Scientist: The target is a bacterial non-specific serine/threonine protein kinase, possibly just one domain of it.

Target sequence: MSLAAGTRLGSYEVVALLGAGGMGEVYRAHDTRLGRQVAIKILPDPFALDPERLARFEREAHVLASLNHPNIAAIYGLEETDGVRALVLELVEGPTLADRIAEGAIPLAEALLAARQIADALGTAHEQGIIHRDLKPANIKLRPDGTVKTP

Starting minibinder: DLLKKLKKLLKKIYKELGIDTDYLDKVIARLESQNEDDFSEPIKSLVEALEKVFKYVDDDDDDDDDDKDKKEELKKAVKIIFQLIPGNKNQ

Modelled complex:
């Protein structure tokens, strides 16, 4: 269920839980081979998903891994260890869009820049046939320099 | 000119997705209260991005389960975009 700090998934060591979403739990982890921090998204038990949802998820992961877009968090790979499957993702640190909205009104220039980036990411994903996924302010990262990253 | 184009595009998206009029009205009001010269480049960039998004909304192939999922995710994303811009809470 929830992975303890120090748990190993192949060459990755779990550091901490970052959050839980509709598609599973996300952890900060250390890549012991490359010496970098990553995000690991634990995939649902395949027996708990119908075959169509599982096939769609796998197709989207494959397409998303080939996608290089500045506003979409990169997929580094897929890890499968002892029946646990996980996506290895770019770790995007910093506050969420929900955090920023909670701080108060966003200045118009900043809001337009973020809105454009979200629309670009969505349009690009849809051009590649990707059906998303937990798009909500809590899942969108907004960096201090104004860069937006979507899952 | 760009603002007119943006308003027209937002109204089309609102109509197709049934997005809450409160968000759209607030977005339009905030944009109309600004000096358009100060925001022309950001507005142009947003219009271009939204035109891409709207292609998928306007391409209406009814009753396909995949299309329903696409429209629901699109509605969520567009709602986030419209939520960002109004900005005027305690005023």
């Amino acid at each position: 269920m929830s992975l303890a700090a120090g748990t190993r998934l192949g060459s990755y060591e779990v550091v901490a839980l970052l959050g839980a979403g509709g598609m599973g739990e996300v952890y900060r982890a250390h890549d012991t081979r490359l010496g970098r921090q990553v995000a690991i998204k634990i995939l649902p038990d395949p027996f708990a998903l119908d075959p169509e949802r599982l096939a769609r998820f796998e197709r989207e992961a494959h397409v998303l891994a080939s996608l290089n877009h500045p506003n979409i968090a990169a997929i580094y790979g897929l890890e499968e260890t002892d029946g646990v499957r996980a996506l290895v993702l770019e770790l995007v640190e910093g506050p969420t869009l929900a955090d920023r909205i909670a701080e108060g009104a966003i200045p118009l220039a900043e809001a337009l820049l973020a809105a454009r980036q979200i629309a670009d990411a969505l349009g690009t994903a849809h051009e590649q046939g990707i059906i998303h996924r937990d798009l909500k302010p809590a899942n969108i990262k907004l960096r201090p320099d104004g860069t937006v990253k979507t899952p | 000119d760009l603002l007119k184009k943006l308003k027209k595009l937002l109204k089309k998206i609102y109509k197709e997705l049934g997005i809450d009029t409160d968000y759209l009205d607030k977005v339009i009001a905030r944009l109309e209260s600004q000096n358009e010269d100060d925001f022309s480049e950001p507005i142009k960039s947003l219009v271009e991005a939204l035109e891409k998004v709207f292609k998928y909304v306007d391409d209406d192939d009814d009753d396909d389960d995949d299309d329903k999922d696409k429209k629901e995710e699109l509605k969520k994303a567009v709602k986030i975009i419209f939520q960002l811009i109004p900005g005027n809470k305690n005023q």

Colleague: All structures and binding outcomes here are predictions, and nothing has been measured.

Scientist: The first design changes the binder's Phe39 to Trp, Ile80 to Tyr and Gln83 to Val. What do the original residues touch?

Colleague: Phe39 rests on the target's Leu108 and Ala109, Ile80 on Leu135, Lys136, Pro137 and Ile140, and Gln83 grazes Pro137. Computed binding drops sharply, leaving no reliable pose. The larger rings may not fit. The starting binder remains the template, our best design so far.

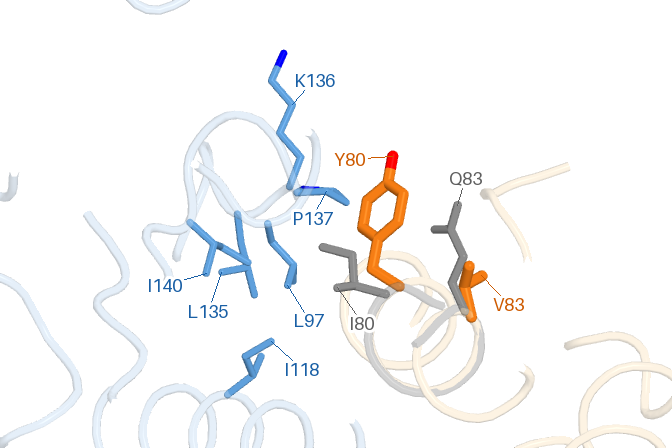
Ile80 to Tyr and Gln83 to Val near the target's Leu135 and Pro137, with old side chains gray, new ones orange and target residues blue. Each close-up shows one of several predicted models, with close polar atoms joined by dashes; the text goes by what most predictions agree on, which may be fewer bonds.

Scientist: What about Leu46 to Lys and Ile81 to Arg?

Colleague: Both original residues contact the target's Ala115. This design is far less likely to bind, by the model, which cannot place it convincingly. Burying charges against a nonpolar surface is probably costly.

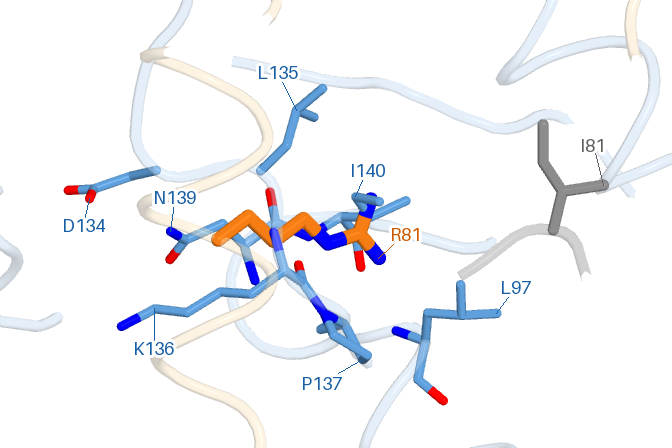
Ile81 to Arg, laid onto the template's pose, near the target's Asp134 to Pro137.

Scientist: And Arg30 to Ile, Leu46 to Ile and Lys52 to Tyr?

Colleague: Arg30 hydrogen-bonds to the target's Ile106 backbone and lies against Leu108. Leu46 meets Ala115, and Lys52 brushes Glu127. The predicted loss is large, with no dependable pose. Isoleucine cannot make arginine's hydrogen bond, though any of the replacements could be responsible.

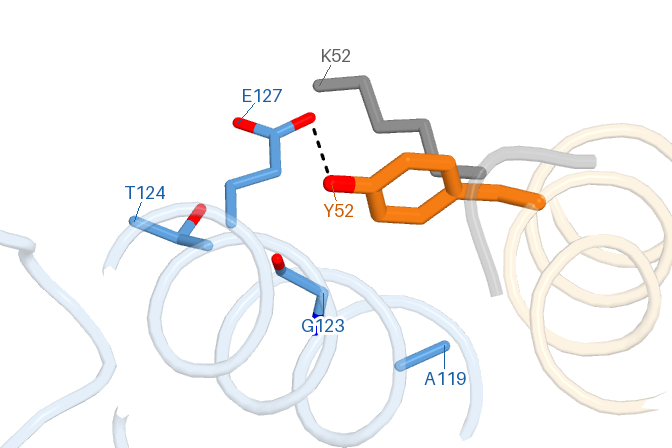
Lys52 to Tyr beside the target's Gly123, Thr124 and Glu127.

Scientist: Ala49 to Asn with Glu73 to Leu?

Colleague: Ala49 sits against the target's Ala119, and Glu73 lies along Arg133, hydrogen-bonding to its backbone. The pair comes out far behind in the prediction, its placement uncertain. Asparagine may be too big and polar for alanine's spot, and leucine cannot keep that bond.

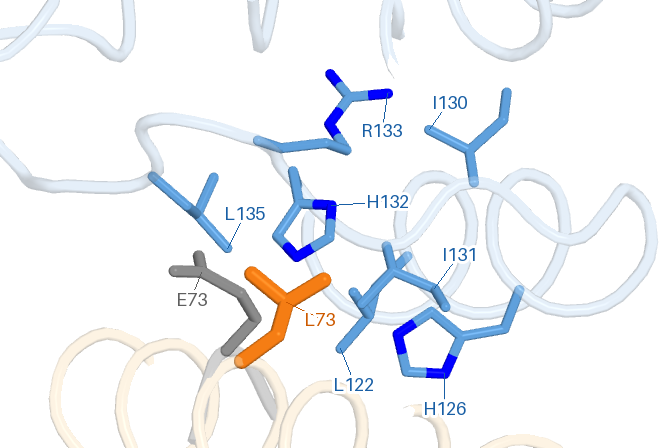
Glu73 to Leu near the target's Leu122, His126 and Arg133.

Scientist: How do Lys52 to Met, Lys76 to Arg and Ile80 to Met fare?

Colleague: The lysines only skim the target's Glu127 and Leu135 respectively, while Ile80 covers the patch around Pro137. Computed binding goes down steeply, and no trustworthy pose emerges. Flexible methionine may fill that patch less well than isoleucine.

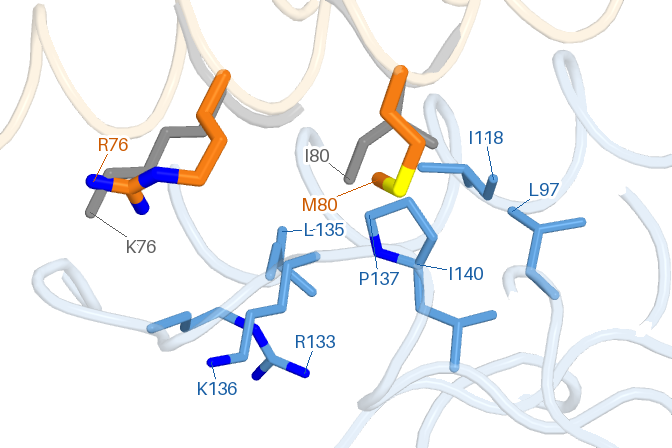
Ile80 to Met and Lys76 to Arg by the target's Arg133, Leu135 and Pro137.

Scientist: Leu17 to Val and Glu73 to Gly?

Colleague: Leu17 has no consistent target contact, and Glu73 bonds to the target's Arg133 backbone. The prediction holds level, so the template stays. Gly73 hardly reaches the target and the binder's Leu74 leaves Leu122, but its Lys76 takes over the bond, perhaps compensating. That shifts suspicion for the earlier loss toward Asn49, without proving it.

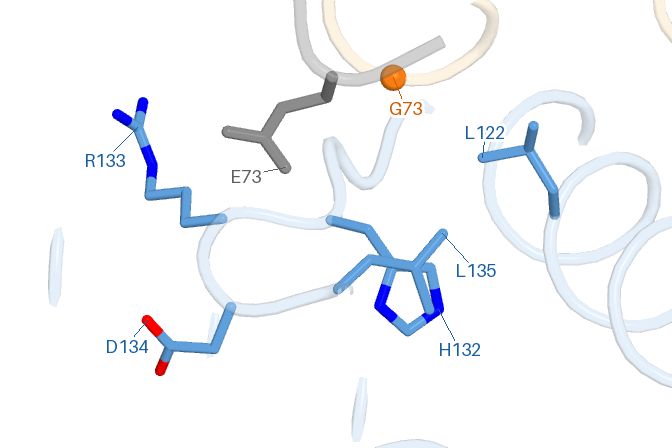
Glu73 to Gly near the target's Leu122, Arg133 and Leu135.

Scientist: What of Leu74 to Phe, Ile81 to Met and Leu84 to Gly?

Colleague: Leu74 touches the target's Leu122, Ile81 touches Ala115, and Leu84 nestles among Leu97, Ile101 and Ala114. There is a predicted loss, and the pose is unresolved. Glycine would leave that hydrophobic site empty and could loosen the binder's helix.

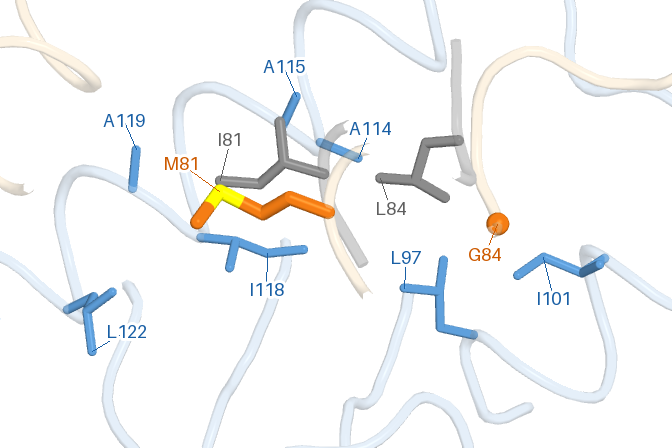
Leu84 to Gly and Ile81 to Met, laid onto the template's pose, near the target's Leu97, Ile101 and Ala115.

Scientist: Pro42 to Glu and Lys52 to Glu?

Colleague: Pro42 leans on the target's Leu112, and Lys52 is at the fringe of Glu127. Computed binding goes up, and this becomes the template. Glu42 reaches both Leu112 and Leu113, although Glu52 puts a like charge near Glu127 and the binder's Tyr56 loses His126. Removing a helical proline may outweigh those drawbacks.

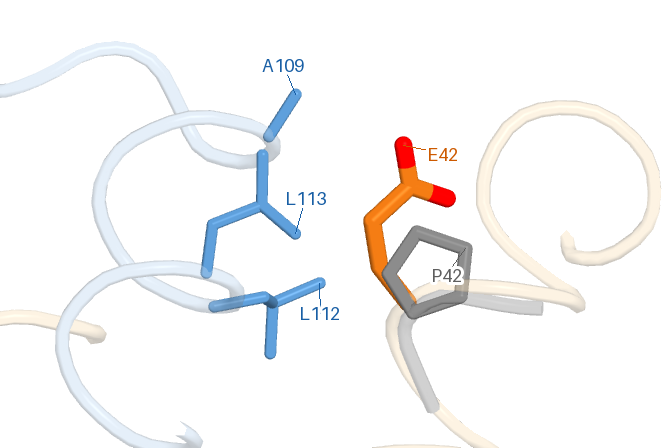
Pro42 to Glu alongside the target's Ala109, Leu112 and Leu113.

Scientist: From there, Glu52 to Arg, Asp69 to Leu and Ala77 to Leu?

Colleague: Glu52 faces the target's Glu127, Asp69 contacts Ile131 and His132, and Ala77 meets Leu122. The design comes out ahead in the prediction, and all three carry forward. Arg52 forms a salt bridge with Glu127 and a hydrogen bond with Thr124. Leu69 keeps Ile131, and Leu77 spans Ile118, Ala119 and Leu122. Charge pairing and fuller hydrophobic packing probably help, but their shares cannot be separated.

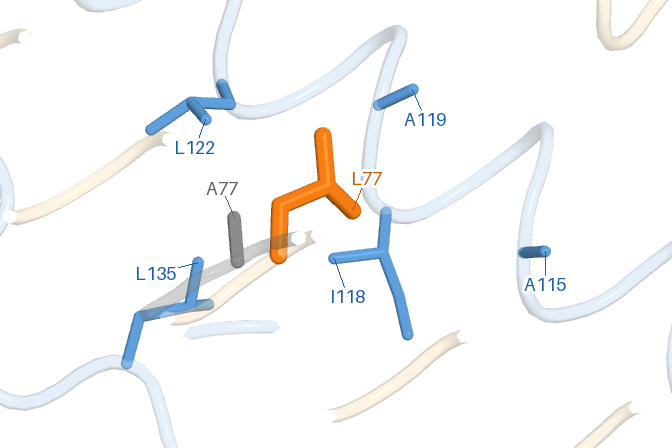
Ala77 to Leu among the target's Ile118, Ala119 and Leu122.

Scientist: Lys76 to Phe, Ile80 to Val and Leu84 to Ser?

Colleague: Lys76 bonds to the target's Arg133 backbone and touches Leu135. Ile80 meets Lys136 and Pro137, and Leu84 fills the site by Leu97 and Ile101. The model rates this less likely to bind. Phe76 occupies the Pro137 patch, Val80 shifts to Ala115 and Ser84 to Leu108, while the binder's Arg30 loses its hydrogen bond. The helix seems to slip, perhaps for want of leucine's anchoring.

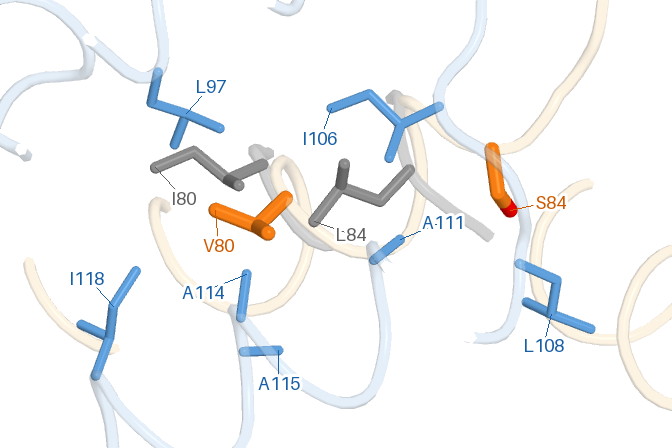
Leu84 to Ser and Ile80 to Val, with the old binder laid onto the new pose, near the target's Leu97, Leu108 and Ala115.

Scientist: Leu69 to Asn and Lys70 to Arg?

Colleague: Both original residues touch the target's Ile131, and Lys70 also meets His126. Computed binding is essentially unchanged, and neither is kept. Asn69 retains Ile131 and Arg70 retains His126, suggesting that this edge accepts polar side chains.

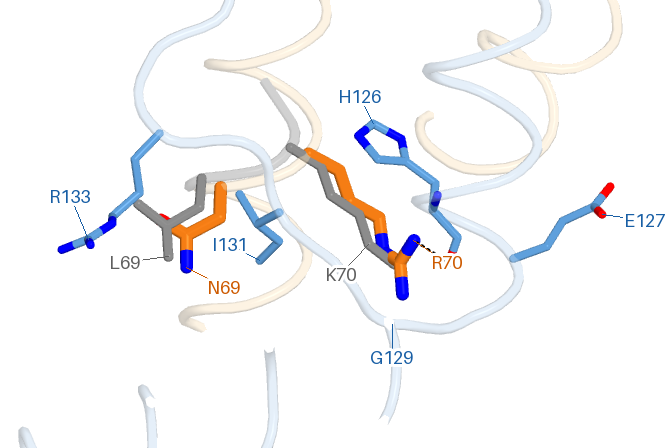
Lys70 to Arg and Leu69 to Asn beside the target's His126 and Ile131.

Scientist: Gln34 to Trp, Leu77 to Tyr and Gln83 to Trp?

Colleague: Gln34 rests on the target's Leu108, Leu77 on Ile118, Ala119 and Leu122, and Gln83 grazes Ile101 and Pro137. A large predicted loss follows, with no credible pose. Tyrosine may overfill leucine's space, though either tryptophan could also interfere.

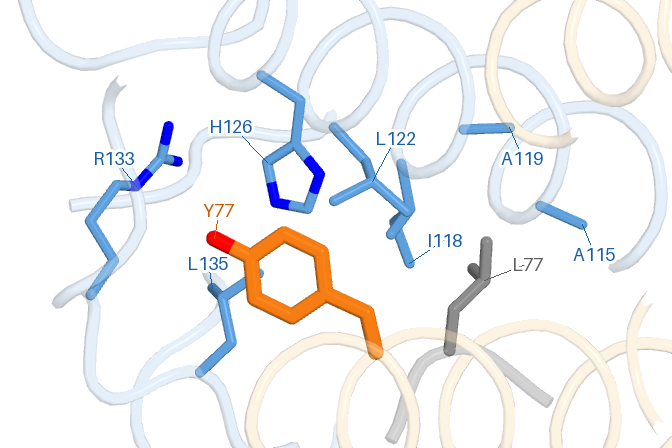
Leu77 to Tyr near the target's Ile118, Ala119 and Leu122.

Scientist: Leu31 to Ile, Asp38 to Lys and Lys76 to Asp?

Colleague: Leu31 contacts the target's Leu108, Asp38 has no stable partner, and Lys76 engages Arg133 and Leu135. The design ties with the template in the prediction and is set aside. Ile31 keeps Leu108, Lys38 stays free, and Asp76 only skims Leu135, so lysine's hydrogen bond looks dispensable.

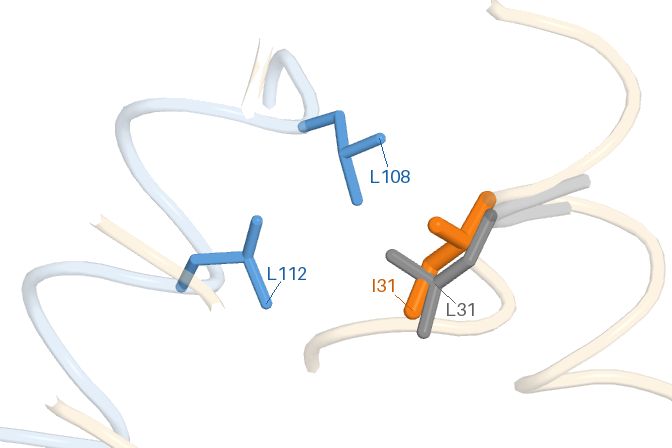
Leu31 to Ile by the target's Leu108 and Leu112.

Scientist: Leu31 to Ile again, with Phe39 to Tyr and Glu42 to Gln?

Colleague: Leu31 meets the target's Leu108, Phe39 covers Leu108, Ala109 and Leu112, and Glu42 touches Leu112. Computed binding holds steady, as does the template. Each replacement preserves those contacts, so position 42 apparently needs no negative charge.

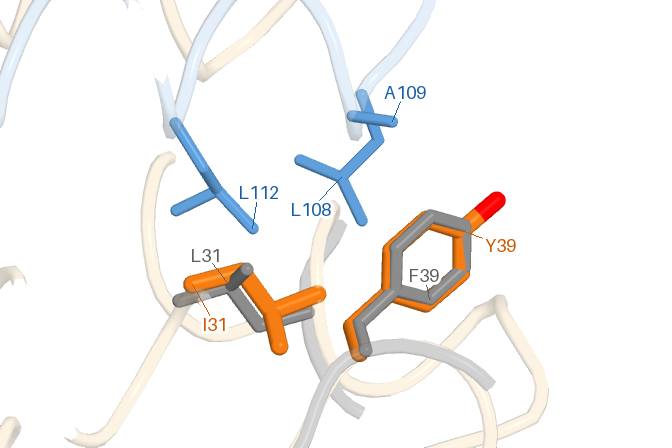
Phe39 to Tyr and Leu31 to Ile against the target's Leu108, Ala109 and Leu112.

Scientist: Asp22 to Lys, Tyr56 to Leu and Pro86 to Gly?

Colleague: Tyr56 lies against the target's Glu127, and the others make no lasting contact. This brings a predicted gain and becomes the template. Leu56 touches Gly123, His126 and Glu127, and the binder's Arg52 adds Gly123. Leucine may fit this helix face more snugly, but Lys22 and Gly86, still without target contacts, could help indirectly.

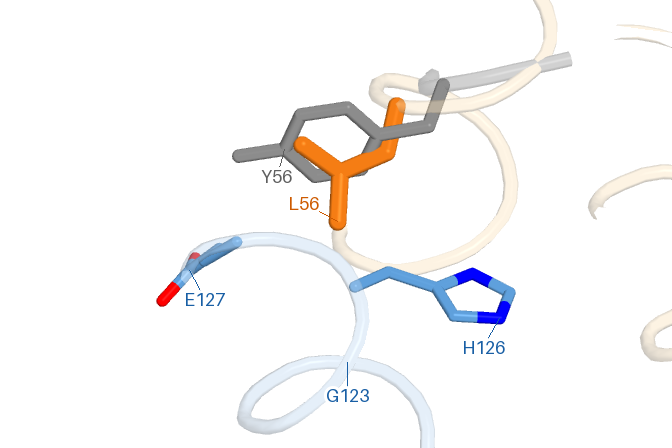
Tyr56 to Leu beside the target's Gly123, His126 and Glu127.

Scientist: On that template, Phe39 to Tyr and Leu69 to Asn?

Colleague: Phe39 covers the target's Leu108, Ala109 and Leu112, and Leu69 meets Ile131. The model finds it about as likely to bind, so neither carries forward. The contacts persist, and both sites probably have room for a polar group.

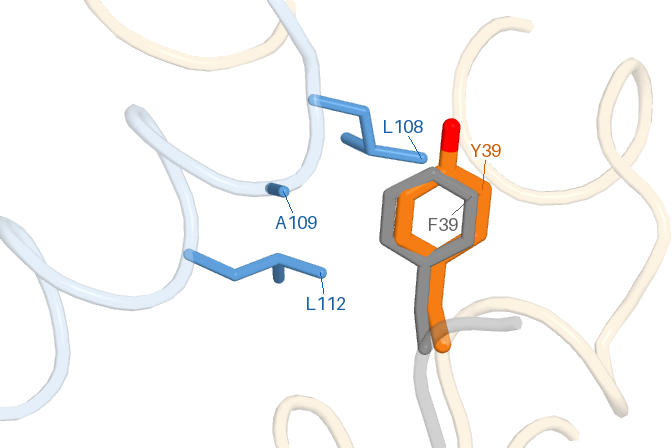
Phe39 to Tyr over the target's Leu108, Ala109 and Leu112.

Scientist: Leu31 to Ile with Gln83 to Glu?

Colleague: Leu31 rests on the target's Leu108, while Gln83 brushes Ile101 and Pro137. Predicted binding stays about the same, and neither is kept. The contacts are unchanged too, presumably because both replacements are similar in size to the originals.

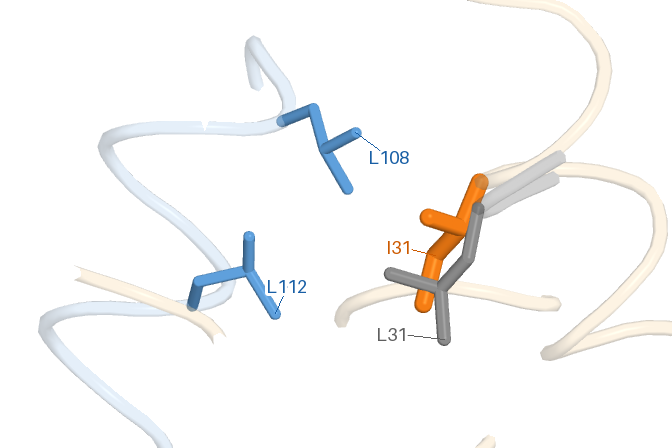
Leu31 to Ile next to the target's Leu108 and Leu112.

Scientist: Which design is best overall?

Colleague: The one carrying Lys22, Glu42, Arg52, Leu56, Leu69, Leu77 and Gly86. It comes out far ahead of the start in the prediction, with a confidently modelled interface.

Its sequence: DLLKKLKKLLKKIYKELGIDTKYLDKVIARLESQNEDDFSEEIKSLVEALERVFKLVDDDDDDDDDDKLKKEELKKLVKIIFQLIGGNKNQ

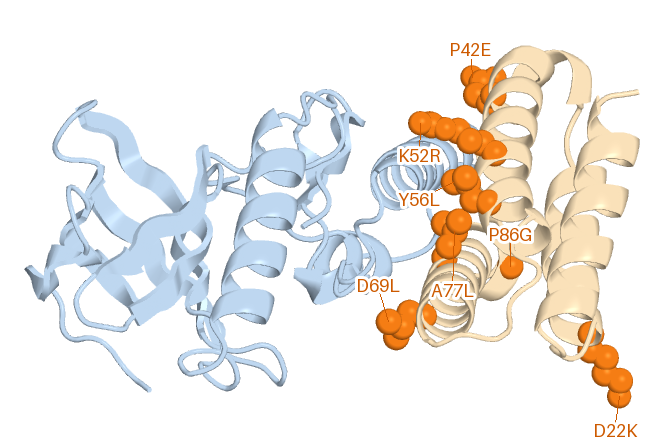
The whole final complex, with the target pale blue, the binder pale orange and side chains that differ from the start as orange spheres.

Scientist: What does this target want from a binder?

Colleague: The predictions favor a hydrophobic core of moderately sized side chains: the binder's Leu46 on the target's Ala115, little Ala49 on Ala119, Val53 and Leu77 around Leu122, Ile80 by Pro137, and Leu84 against Leu97 and Ile101. At one end, they favor Phe or Tyr at binder position 39 and Leu or Ile at 31 over the target's Leu108, with Arg30 bonding to the Ile106 backbone and Glu or Gln at 42. At the other, they favor the binder's Arg52 pairing with Glu127, and Leu56 alongside it. Binder positions 69, 70, 73 and 76 look more forgiving.

Because the replacements came in groups, the warnings are inferences. The predictions argue against charges at binder positions 46 and 81, a larger polar residue at 49, aromatic rings at 77 or 80, and shrinking Leu84.